Client: The target is a head-to-tail connector complex protein, or possibly one domain of it. Its site mixes hydrophobic side chains and strand backbone with charges of both signs. How does an antibody Fv cover the greasy parts while satisfying the polar ones?

Target: MSQWDEVVEVYSAVENTDGIYAKRDWTGPVLVLSSRASVQPDRNFEMRSPERDLAQERLHVYLPYTELVDDQHRVKWRGDWYEVDGPPDLWPYGSTRHTHLIIWRAKNG

Starting Fv: VH: QVQLQQPGTELVKPGASVKLSCKASGYTFNSALMHWVKQRPGQGLEWIGHIDLLKGKTNYNEKFKRMATLTVDKSSSTAYMQLSSLTSEDSAVYYCARPGPEPTSAMGYWGQGTSVTVSS VL: EIQMTQTTSSLSASLGDRVTISCRASQDMIITVNWYQQKPDGTVKLLIYYDDKLYSGVPSRFSGSGSGTDYSLTISNLEQEDIATYFCQQNTYPPYTFGGGTKLEIK

The two are predicted to dock like this:
């Protein structure tokens, strides 16, 4: 009921020379991490770029500290796919150690 | 179907090292992490750490950081755990485990375990 | 580090019984709890993930519940094949610690 009441799934693409797939693609994503998280709208994006806010959904994701996620991963949340925007922000110290992601997707394709 | 194949037993002298293998077989990888778990005779399960099979990034339980080293050989689909400077406290069964097809980090696939005995 | 405590180390019950195994987290943090079954031959299987979700292929007589610090595994209509040791595990904050286990015997 508190801070991390959502679940997110982080995926990687299969790359060259891995098993059956010889190239990077997203038709067979590989689960890296499934984690509880807090997911919130990017309110600064809404103010900074109002016309692009209609075309793009951008979210802040906060999850328990992890170094497993990078900007080449994709995130699945509530059945929808998002891309990770830039390197994650790592907060390895303090009472609430966490990792912060910015994720986005196009609205209405 | 992913199966995790581990050798059955290893006999090791105190102070020596051992390298345990965990070979994945079956269909392509559906999850990136391989976990390692220790169980002393008659005792519970202890999480040792995990390795990202795609990128090689590791994370260790601090208790095992000085004696366990996790690696992966992508070409053979084999994960390894090297245990160094063994003592009698290290006699245990060592499992590899990884997420199954469900979208969860929980360990759905388990090897049968390697029984390591450290004795003089 | 979050410790998981199963205060009951051993439990005896009759076939057909309902059995509840408890697990308590050392800290009141939002965590994800899994439950595993270890048969006497050492074989380990995942039963429950995300506190209460039944893993594929696991009989519906197994169920999980709990929140906060208190979690439980319930086995209804106990069968002979349920002789095993049951472990909880928190899966949110590394190290991903297991409970000490609860050994279930059929009398």
């Amino acid at each position: 009921m508190s801070q991390w009441d959502e679940v997110v799934e982080v995926y990687s693409a299969v790359e060259n020379t891995d098993g059956i797939y010889a190239k990077r693609d997203w038709t067979g994503p590989v689960l890296v991490l499934s984690s509880r998280a807090s997911v919130q709208p990017d309110r600064n994006f809404e103010m900074r770029s109002p016309e692009r806010d209609l075309a793009q959904e951008r979210l802040h994701v906060y999850l328990p500290y992890t170094e497993l996620v990078d900007d080449q991963h994709r995130v699945k949340w509530r059945g929808d796919w998002y891309e990770v925007d830039g390197p994650p922000d790592l907060w390895p110290y303090g009472s609430t150690r966490h990792t912060h992601l910015i994720i986005w997707r196009a609205k209405n394709g | 179907q992913v199966q995790l194949q581990q050798p059955g037993t290893e006999l090791v002298k105190p102070g020596a090292s051992v390298k345990l293998s965990c070979k994945a077989s079956g269909y392509t990888f559906n999850s990136a992490l391989m976990h390692w778990v220790k169980q002393r005779p008659g005792q519970g399960l202890e999480w040792i750490g995990h390795i990202d099979l795609l990128k090689g990034k590791t994370n260790y339980n601090e208790k095992f950081k000085r004696m366990a080293t996790l690696t992966v050989d992508k070409s053979s689909s084999t994960a390894y755990m090297q245990l160094s400077s063994l003592t009698s406290e290290d006699s245990a069964v060592y499992y590899c485990a990884r997420p199954g097809p469900e979208p969860t980090s929980a360990m759905g696939y388990w090897g049968q375990g390697t029984s390591v005995t450290v004795s003089s | 580090e979050i410790q998981m405590t199963q205060t009951t180390s051993s439990l005896s019950a009759s076939l057909g019984d309902r059995v509840t195994i408890s697990c308590r987290a050392s800290q009141d943090m939002i965590i994800t709890v899994n439950w595993y079954q270890q048969k006497p031959d050492g074989t380990v299987k995942l039963l429950i993930y995300y506190d209460d979700k039944l893993y594929s292929g696991v009989p519906s007589r197994f169920s999980g519940s709990g929140s906060g610090t208190d979690y439980s595994l319930t086995i209804s209509n106990l069968e002979q094949e349920d002789i095993a040791t049951y472990f909880c595990q928190q899966n949110t904050y590394p190290p991903y610690t297991f409970g000490g286990g609860t050994k279930l015997e059929i009398k």

Consultant: All structures and binding effects here are computed, not measured. H: and L: mark the antibody's heavy and light chains, target residues have no prefix, and numbering is sequential along each chain.

Initially, H:Asn30 and H:Ala32 hydrogen-bond backbone to backbone with Leu31, and H:Leu33 rests against Leu68. H:Lys55, H:Lys57 and L:Asp51 form salt bridges with Asp70, Glu67 and Arg36, respectively.

Client: What does L:isoleucine 30 to methionine do in CDR-L1?

Consultant: Predicted affinity rises, making this the current lead. Isoleucine touches Ser2, Trp4 and Arg36, whereas methionine keeps only Trp4. Elsewhere, H:Pro103 meets Glu9, and H:Lys57 and L:Tyr50 gain hydrogen bonds to the backbone of Glu67 and Ser35, respectively. The flexible side chain may let the whole Fv settle better.

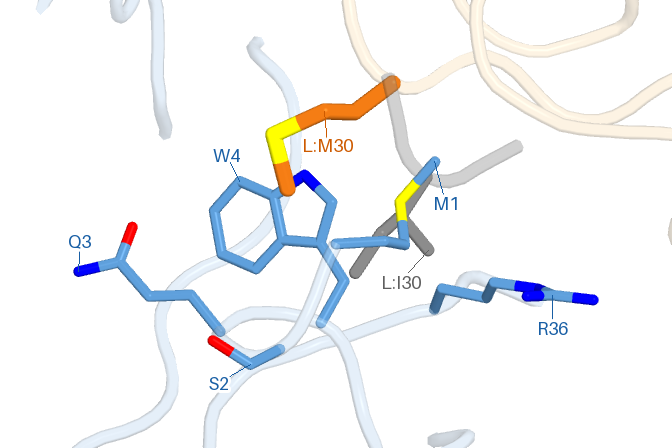
L:isoleucine 30 to methionine near Ser2, Trp4 and Arg36, with the old side chain gray, the new one orange and target residues blue. Dashes in these pictures mark polar contacts in a single prediction; the text counts only contacts that most of the models share.

Client: And L:proline 94 to alanine, in CDR-L3?

Consultant: The modelled interaction gets stronger, so the current lead takes this mutation too. Neither residue has a steady target contact, leaving the gain unexplained.

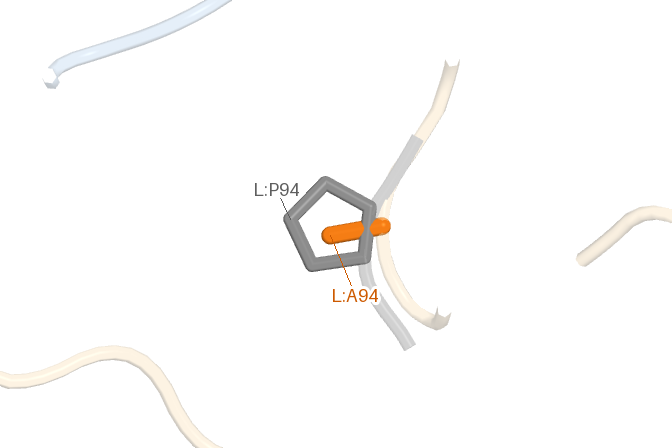
L:proline 94 to alanine, with no target residue close enough to draw.

Client: How about H:serine 105 to aspartate, in CDR-H3?

Consultant: It is predicted to be strongly deleterious. Aspartate keeps serine's hydrogen bond to the Ser34 backbone and presses against Leu33 and Ser34, but the H:Lys57–Glu67 and L:Tyr50–Ser35 hydrogen bonds disappear. Stripping water from a carboxylate with no positive partner is probably costly.

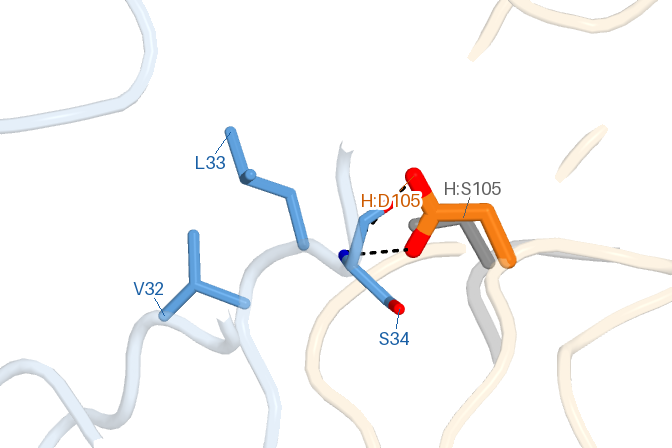
H:serine 105 to aspartate beside Val32, Leu33 and Ser34.

Client: What about H:leucine 33 to arginine, in CDR-H1?

Consultant: Predicted affinity falls sharply. Leucine lies against Leu68, while the arginine variant has no reliable pose to interpret. A long, charged side chain plausibly fits this hydrophobic spot badly.

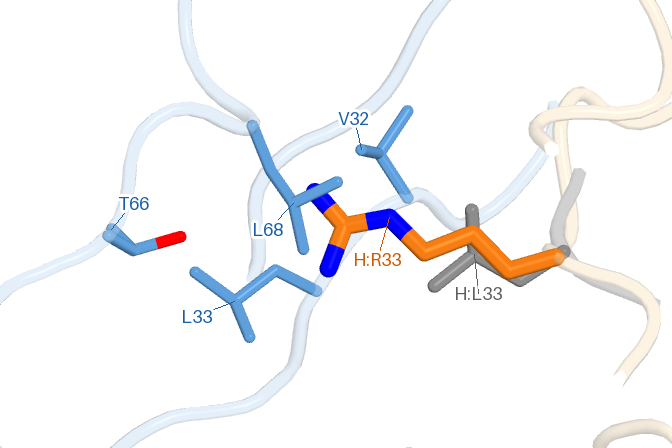
H:leucine 33 to arginine, laid onto the earlier design's pose, near Val32, Leu33 and Leu68.

Client: Suppose we change L:methionine 30 to valine?

Consultant: That is predicted to be neutral, and methionine stays. Both contact Trp4. Since valine is branched like isoleucine, flexibility alone seems not to explain methionine's earlier gain.

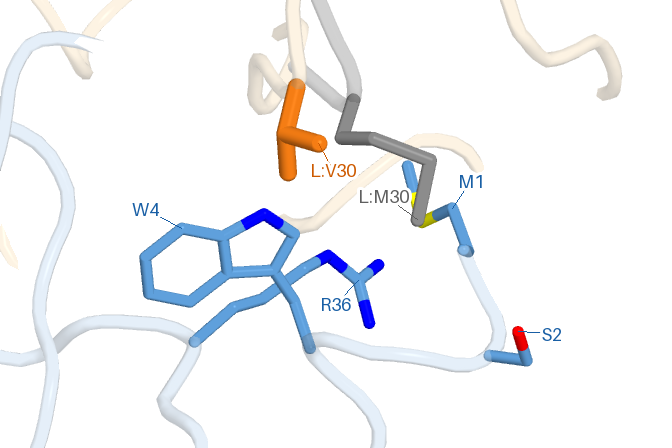
L:methionine 30 to valine near Trp4 and Arg36.

Client: What if H:phenylalanine 29 to leucine accompanies H:leucine 33 to phenylalanine?

Consultant: The pair is expected to reduce affinity. H:Leu29 sits against Val30, which phenylalanine only grazed, and H:Phe33 reaches Val32 as well as Leu68. Despite other new contacts, the H:Lys55–His73, H:Lys57–Glu67 and H:Pro103–Ser34 hydrogen bonds go. The added packing may displace the loops, but neither mutation can be blamed individually.

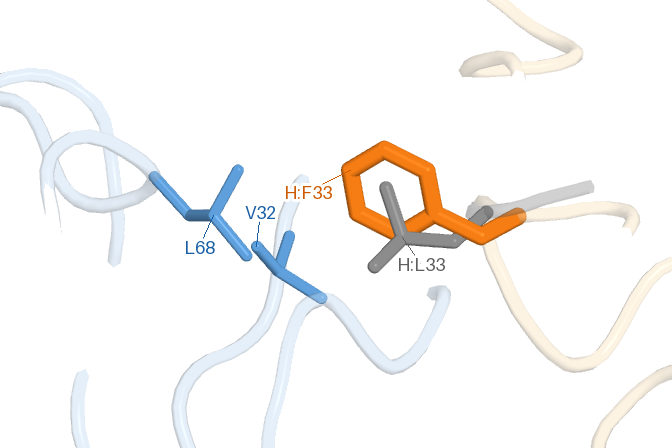
H:leucine 33 to phenylalanine beside Val32 and Leu68.

Client: And H:leucine 54 to isoleucine, in CDR-H2, with L:isoleucine 31 to glutamate, in CDR-L1?

Consultant: Together they are predicted to be beneficial, and both join the current lead. H:Ile54 preserves the Val30 contact. L:Glu31 hydrogen-bonds to Arg36 through its backbone, where isoleucine had no steady contact in the previous lead. L:Met30 also gains a backbone bond to Arg36 and reaches Pro64, and L:Tyr93 meets Tyr65, although the H:Lys55–His73 bond and L:Thr32 packing on Arg36 are lost. Glutamate may suit the nearby positive charge, but no salt bridge appears and the credit cannot be divided.

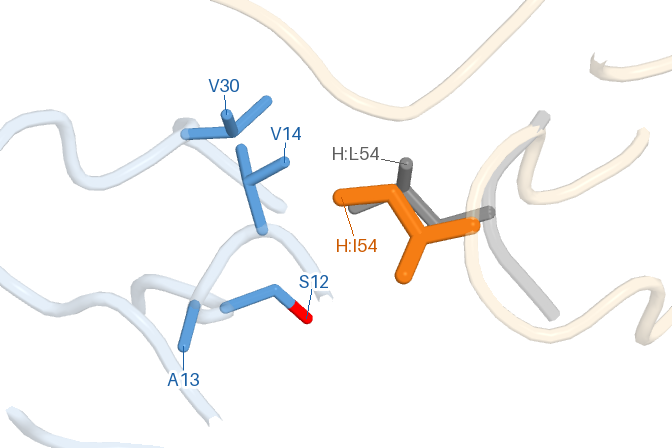
H:leucine 54 to isoleucine near Ala13 and Val30.

Client: How does H:alanine 32 to phenylalanine fare?

Consultant: The modelled interaction gets weaker. Alanine pairs with the Leu31 backbone and touches Val32. Phenylalanine gives up both and lies against Val30, which H:Ile54 no longer contacts. The ring probably prevents the close approach that backbone pairing needs.

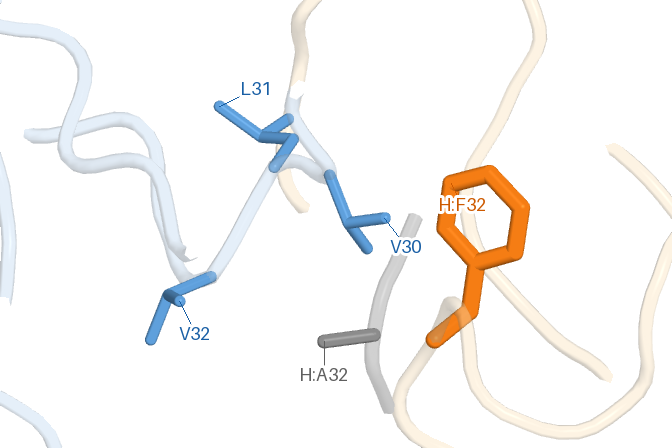
H:alanine 32 to phenylalanine beside Val30, Leu31 and Val32.

Client: What happens with L:tyrosine 50 to methionine, in CDR-L2?

Consultant: Predicted affinity holds steady, so tyrosine remains. Methionine drops the hydrogen bonds to Ser34 and Ser35 but still covers Val7, Ser35 and Arg36. Filling this space may matter more than those bonds.

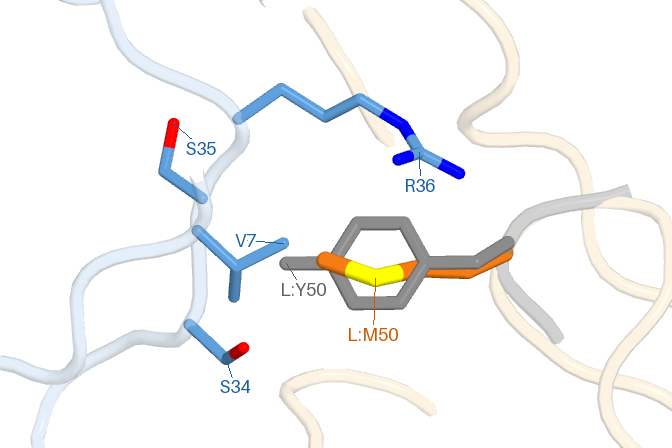
L:tyrosine 50 to methionine among Val7, Ser34, Ser35 and Arg36.

Client: And H:phenylalanine 29 to tryptophan?

Consultant: It is predicted to be neutral and is not kept. Phenylalanine has no steady contact in the current lead, and tryptophan merely brushes Val30, suggesting a peripheral position.

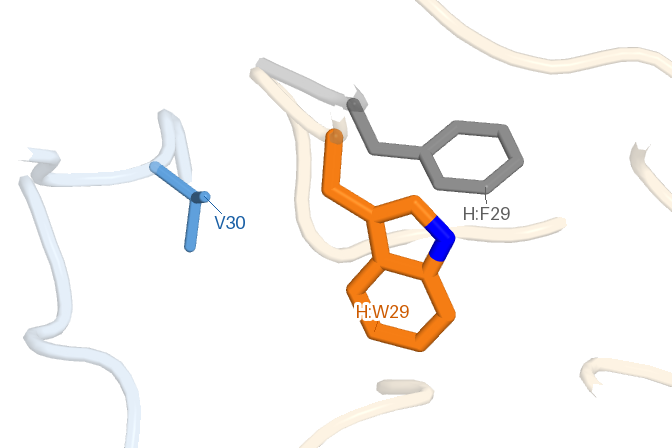
H:phenylalanine 29 to tryptophan near Val30.

Client: What about H:proline 103 to arginine plus L:glutamine 27 to arginine?

Consultant: The modelled interaction is about as strong, and neither is adopted. H:Arg103 keeps the Glu9 contact and adds a salt bridge there, but loses proline's backbone bond to Ser34 and approaches the like-charged Lys76. These effects may cancel. L:Arg27 skims Ser95, where glutamine made no steady contact.

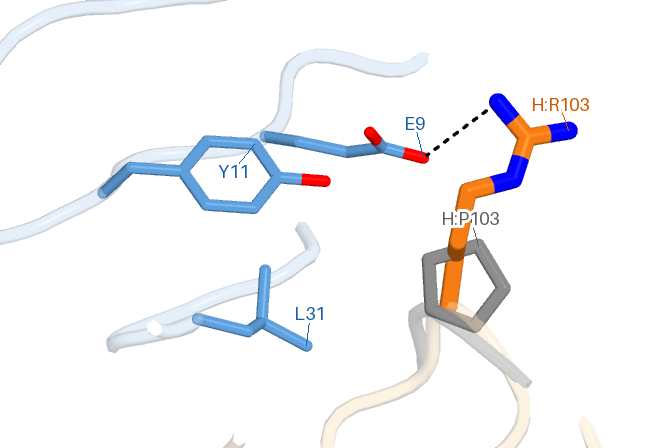
H:proline 103 to arginine near Glu9, Tyr11 and Leu31.

Client: And H:proline 103 to alanine with L:tyrosine 50 to phenylalanine?

Consultant: Predicted affinity falls. H:Ala103 loses Glu9 and Ser34, while L:Phe50 retains Val7 and Arg36 but lets go of Ser34 and Ser35. H:Thr104 picks up Leu31 and Ser34 as H:Ser105 loses its Ser34 bond. Methionine managed without tyrosine's hydroxyl, so a rearranged CDR-H3 is a plausible cause, though neither mutation is isolated.

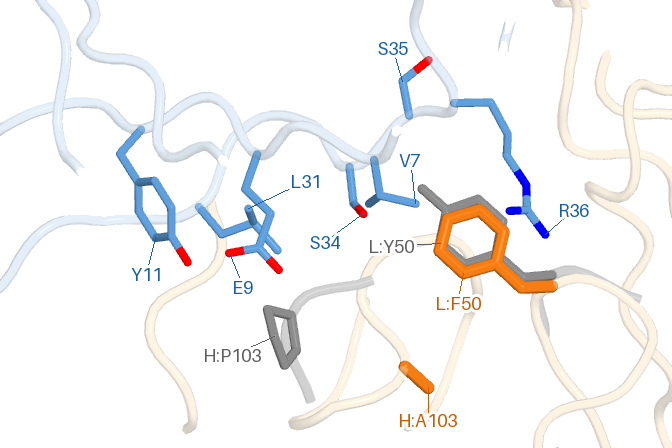
L:tyrosine 50 to phenylalanine and H:proline 103 to alanine near Val7, Glu9, Ser34 and Arg36.

Client: What does H:isoleucine 54 to glycine do?

Consultant: It is expected to leave affinity much the same, and isoleucine stays. The Val30 contact vanishes, so it apparently contributes little.

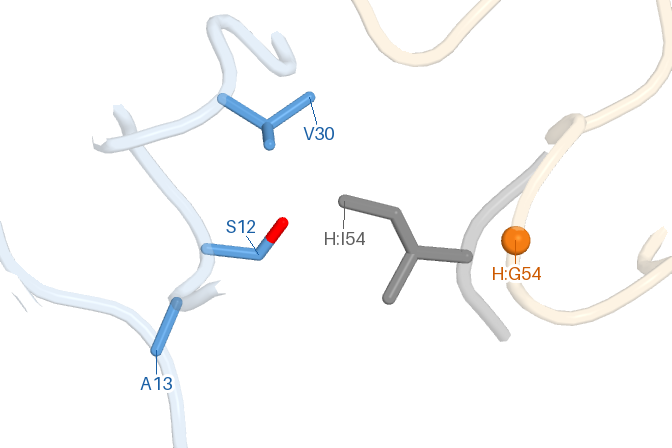
H:isoleucine 54 to glycine near Ser12, Ala13 and Val30.

Client: How about H:leucine 33 to tryptophan?

Consultant: That is predicted to be highly deleterious. Leucine's fit against Leu68 gives way to an uncertain pose. Alongside arginine and the phenylalanine-containing pair, this suggests limited room, even for hydrophobic side chains.

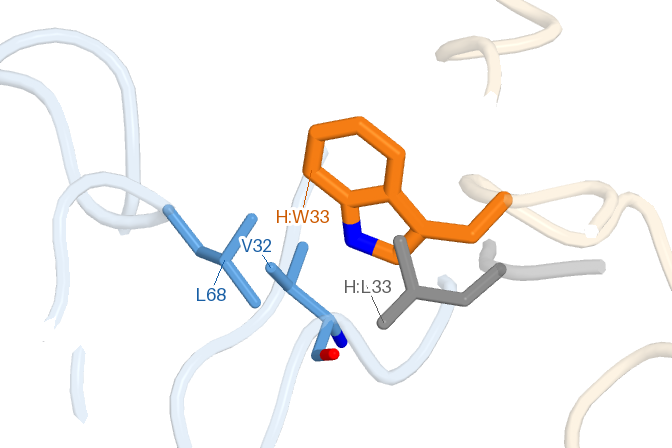
H:leucine 33 to tryptophan near Val32 and Leu68.

Client: And H:isoleucine 54 to valine?

Consultant: Predicted affinity hardly moves, leaving the current lead unchanged. Packing on Val30 becomes glancing contact with Ser12, Ala13 and Val30, consistent with the tolerance for glycine.

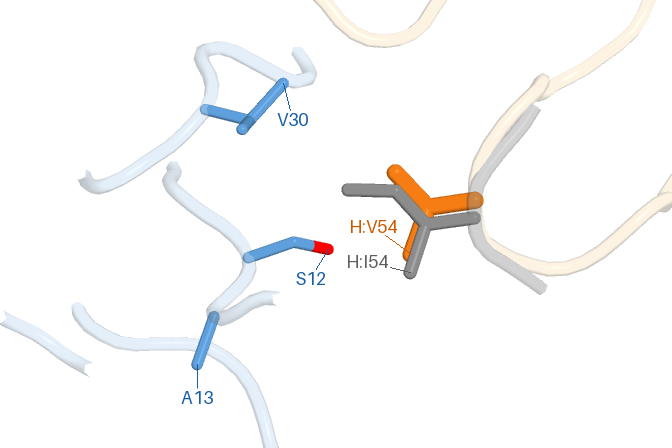
H:isoleucine 54 to valine near Ser12, Ala13 and Val30.

Client: What about L:threonine 32 to asparagine, in CDR-L1?

Consultant: This is predicted to be neutral, so threonine remains. Threonine just grazes Arg36, and asparagine grazes Ser34 and Arg36. Neither small polar residue seems to grip much.

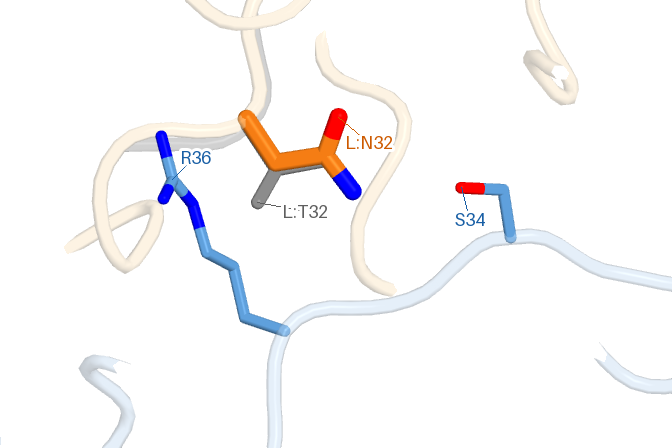
L:threonine 32 to asparagine near Ser34 and Arg36.

Client: And H:threonine 104 to aspartate, in CDR-H3?

Consultant: It is expected to reduce affinity greatly. Light contact shifts from Leu31 and Ser34 to Ser34 and Ser35. H:Ser105 loses its Ser34 bond, L:Met30 loses Pro64 and L:Tyr93 loses Tyr65. As at H:105, an unpartnered negative charge probably unsettles the wider interface.

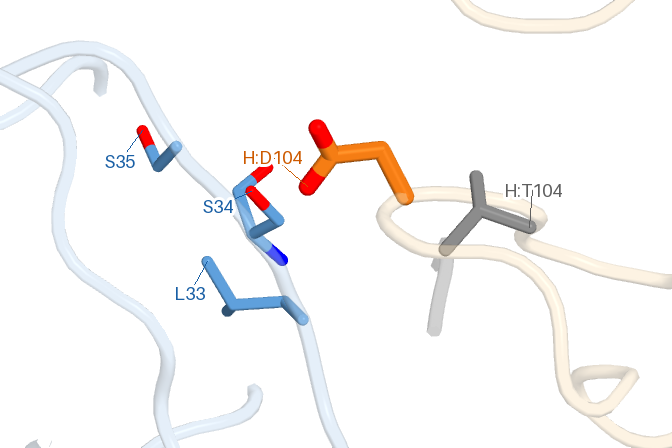
H:threonine 104 to aspartate near Leu33, Ser34 and Ser35, with the old binder laid onto the new pose.

Client: Which design comes out best overall?

Consultant: The one carrying L:Met30, L:Glu31, L:Ala94 and H:Ile54. Its predicted affinity is far above the starting design's, and its interface is modelled with confidence.

Final Fv: VH: QVQLQQPGTELVKPGASVKLSCKASGYTFNSALMHWVKQRPGQGLEWIGHIDLIKGKTNYNEKFKRMATLTVDKSSSTAYMQLSSLTSEDSAVYYCARPGPEPTSAMGYWGQGTSVTVSS VL: EIQMTQTTSSLSASLGDRVTISCRASQDMMETVNWYQQKPDGTVKLLIYYDDKLYSGVPSRFSGSGSGTDYSLTISNLEQEDIATYFCQQNTYAPYTFGGGTKLEIK

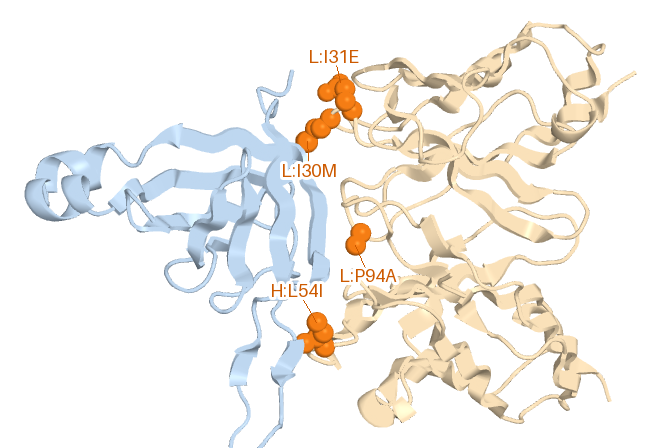
The whole final complex, with the target pale blue, the binder pale orange and side chains that differ from the start as orange spheres.

Client: So what does this target want from a binder?

Consultant: The predictions favor a close fit along the strand from Leu31 to Arg36. That means a small H:Ala32, allowing it and H:Asn30 to pair with Leu31, a medium hydrophobic H:Leu33 against Leu68, and uncharged H:Thr104 and H:Ser105 beside Ser34.

On the light chain, they favor methionine or valine at L:30 against Trp4, and tyrosine or methionine at L:50 over Val7. The best design also places L:Glu31 by Arg36 and L:Tyr93 over Pro64 and Tyr65. It retains the L:Asp51–Arg36 and H:Lys55–Asp70 salt bridges, whose individual worth is untested. H:29, H:54 and L:32 appear tolerant.

The predictions argue against bulky residues at H:32 or H:33, and against aspartate at H:104 or H:105. Extra contacts seem to offer little if they cost the backbone hydrogen bonds along that strand.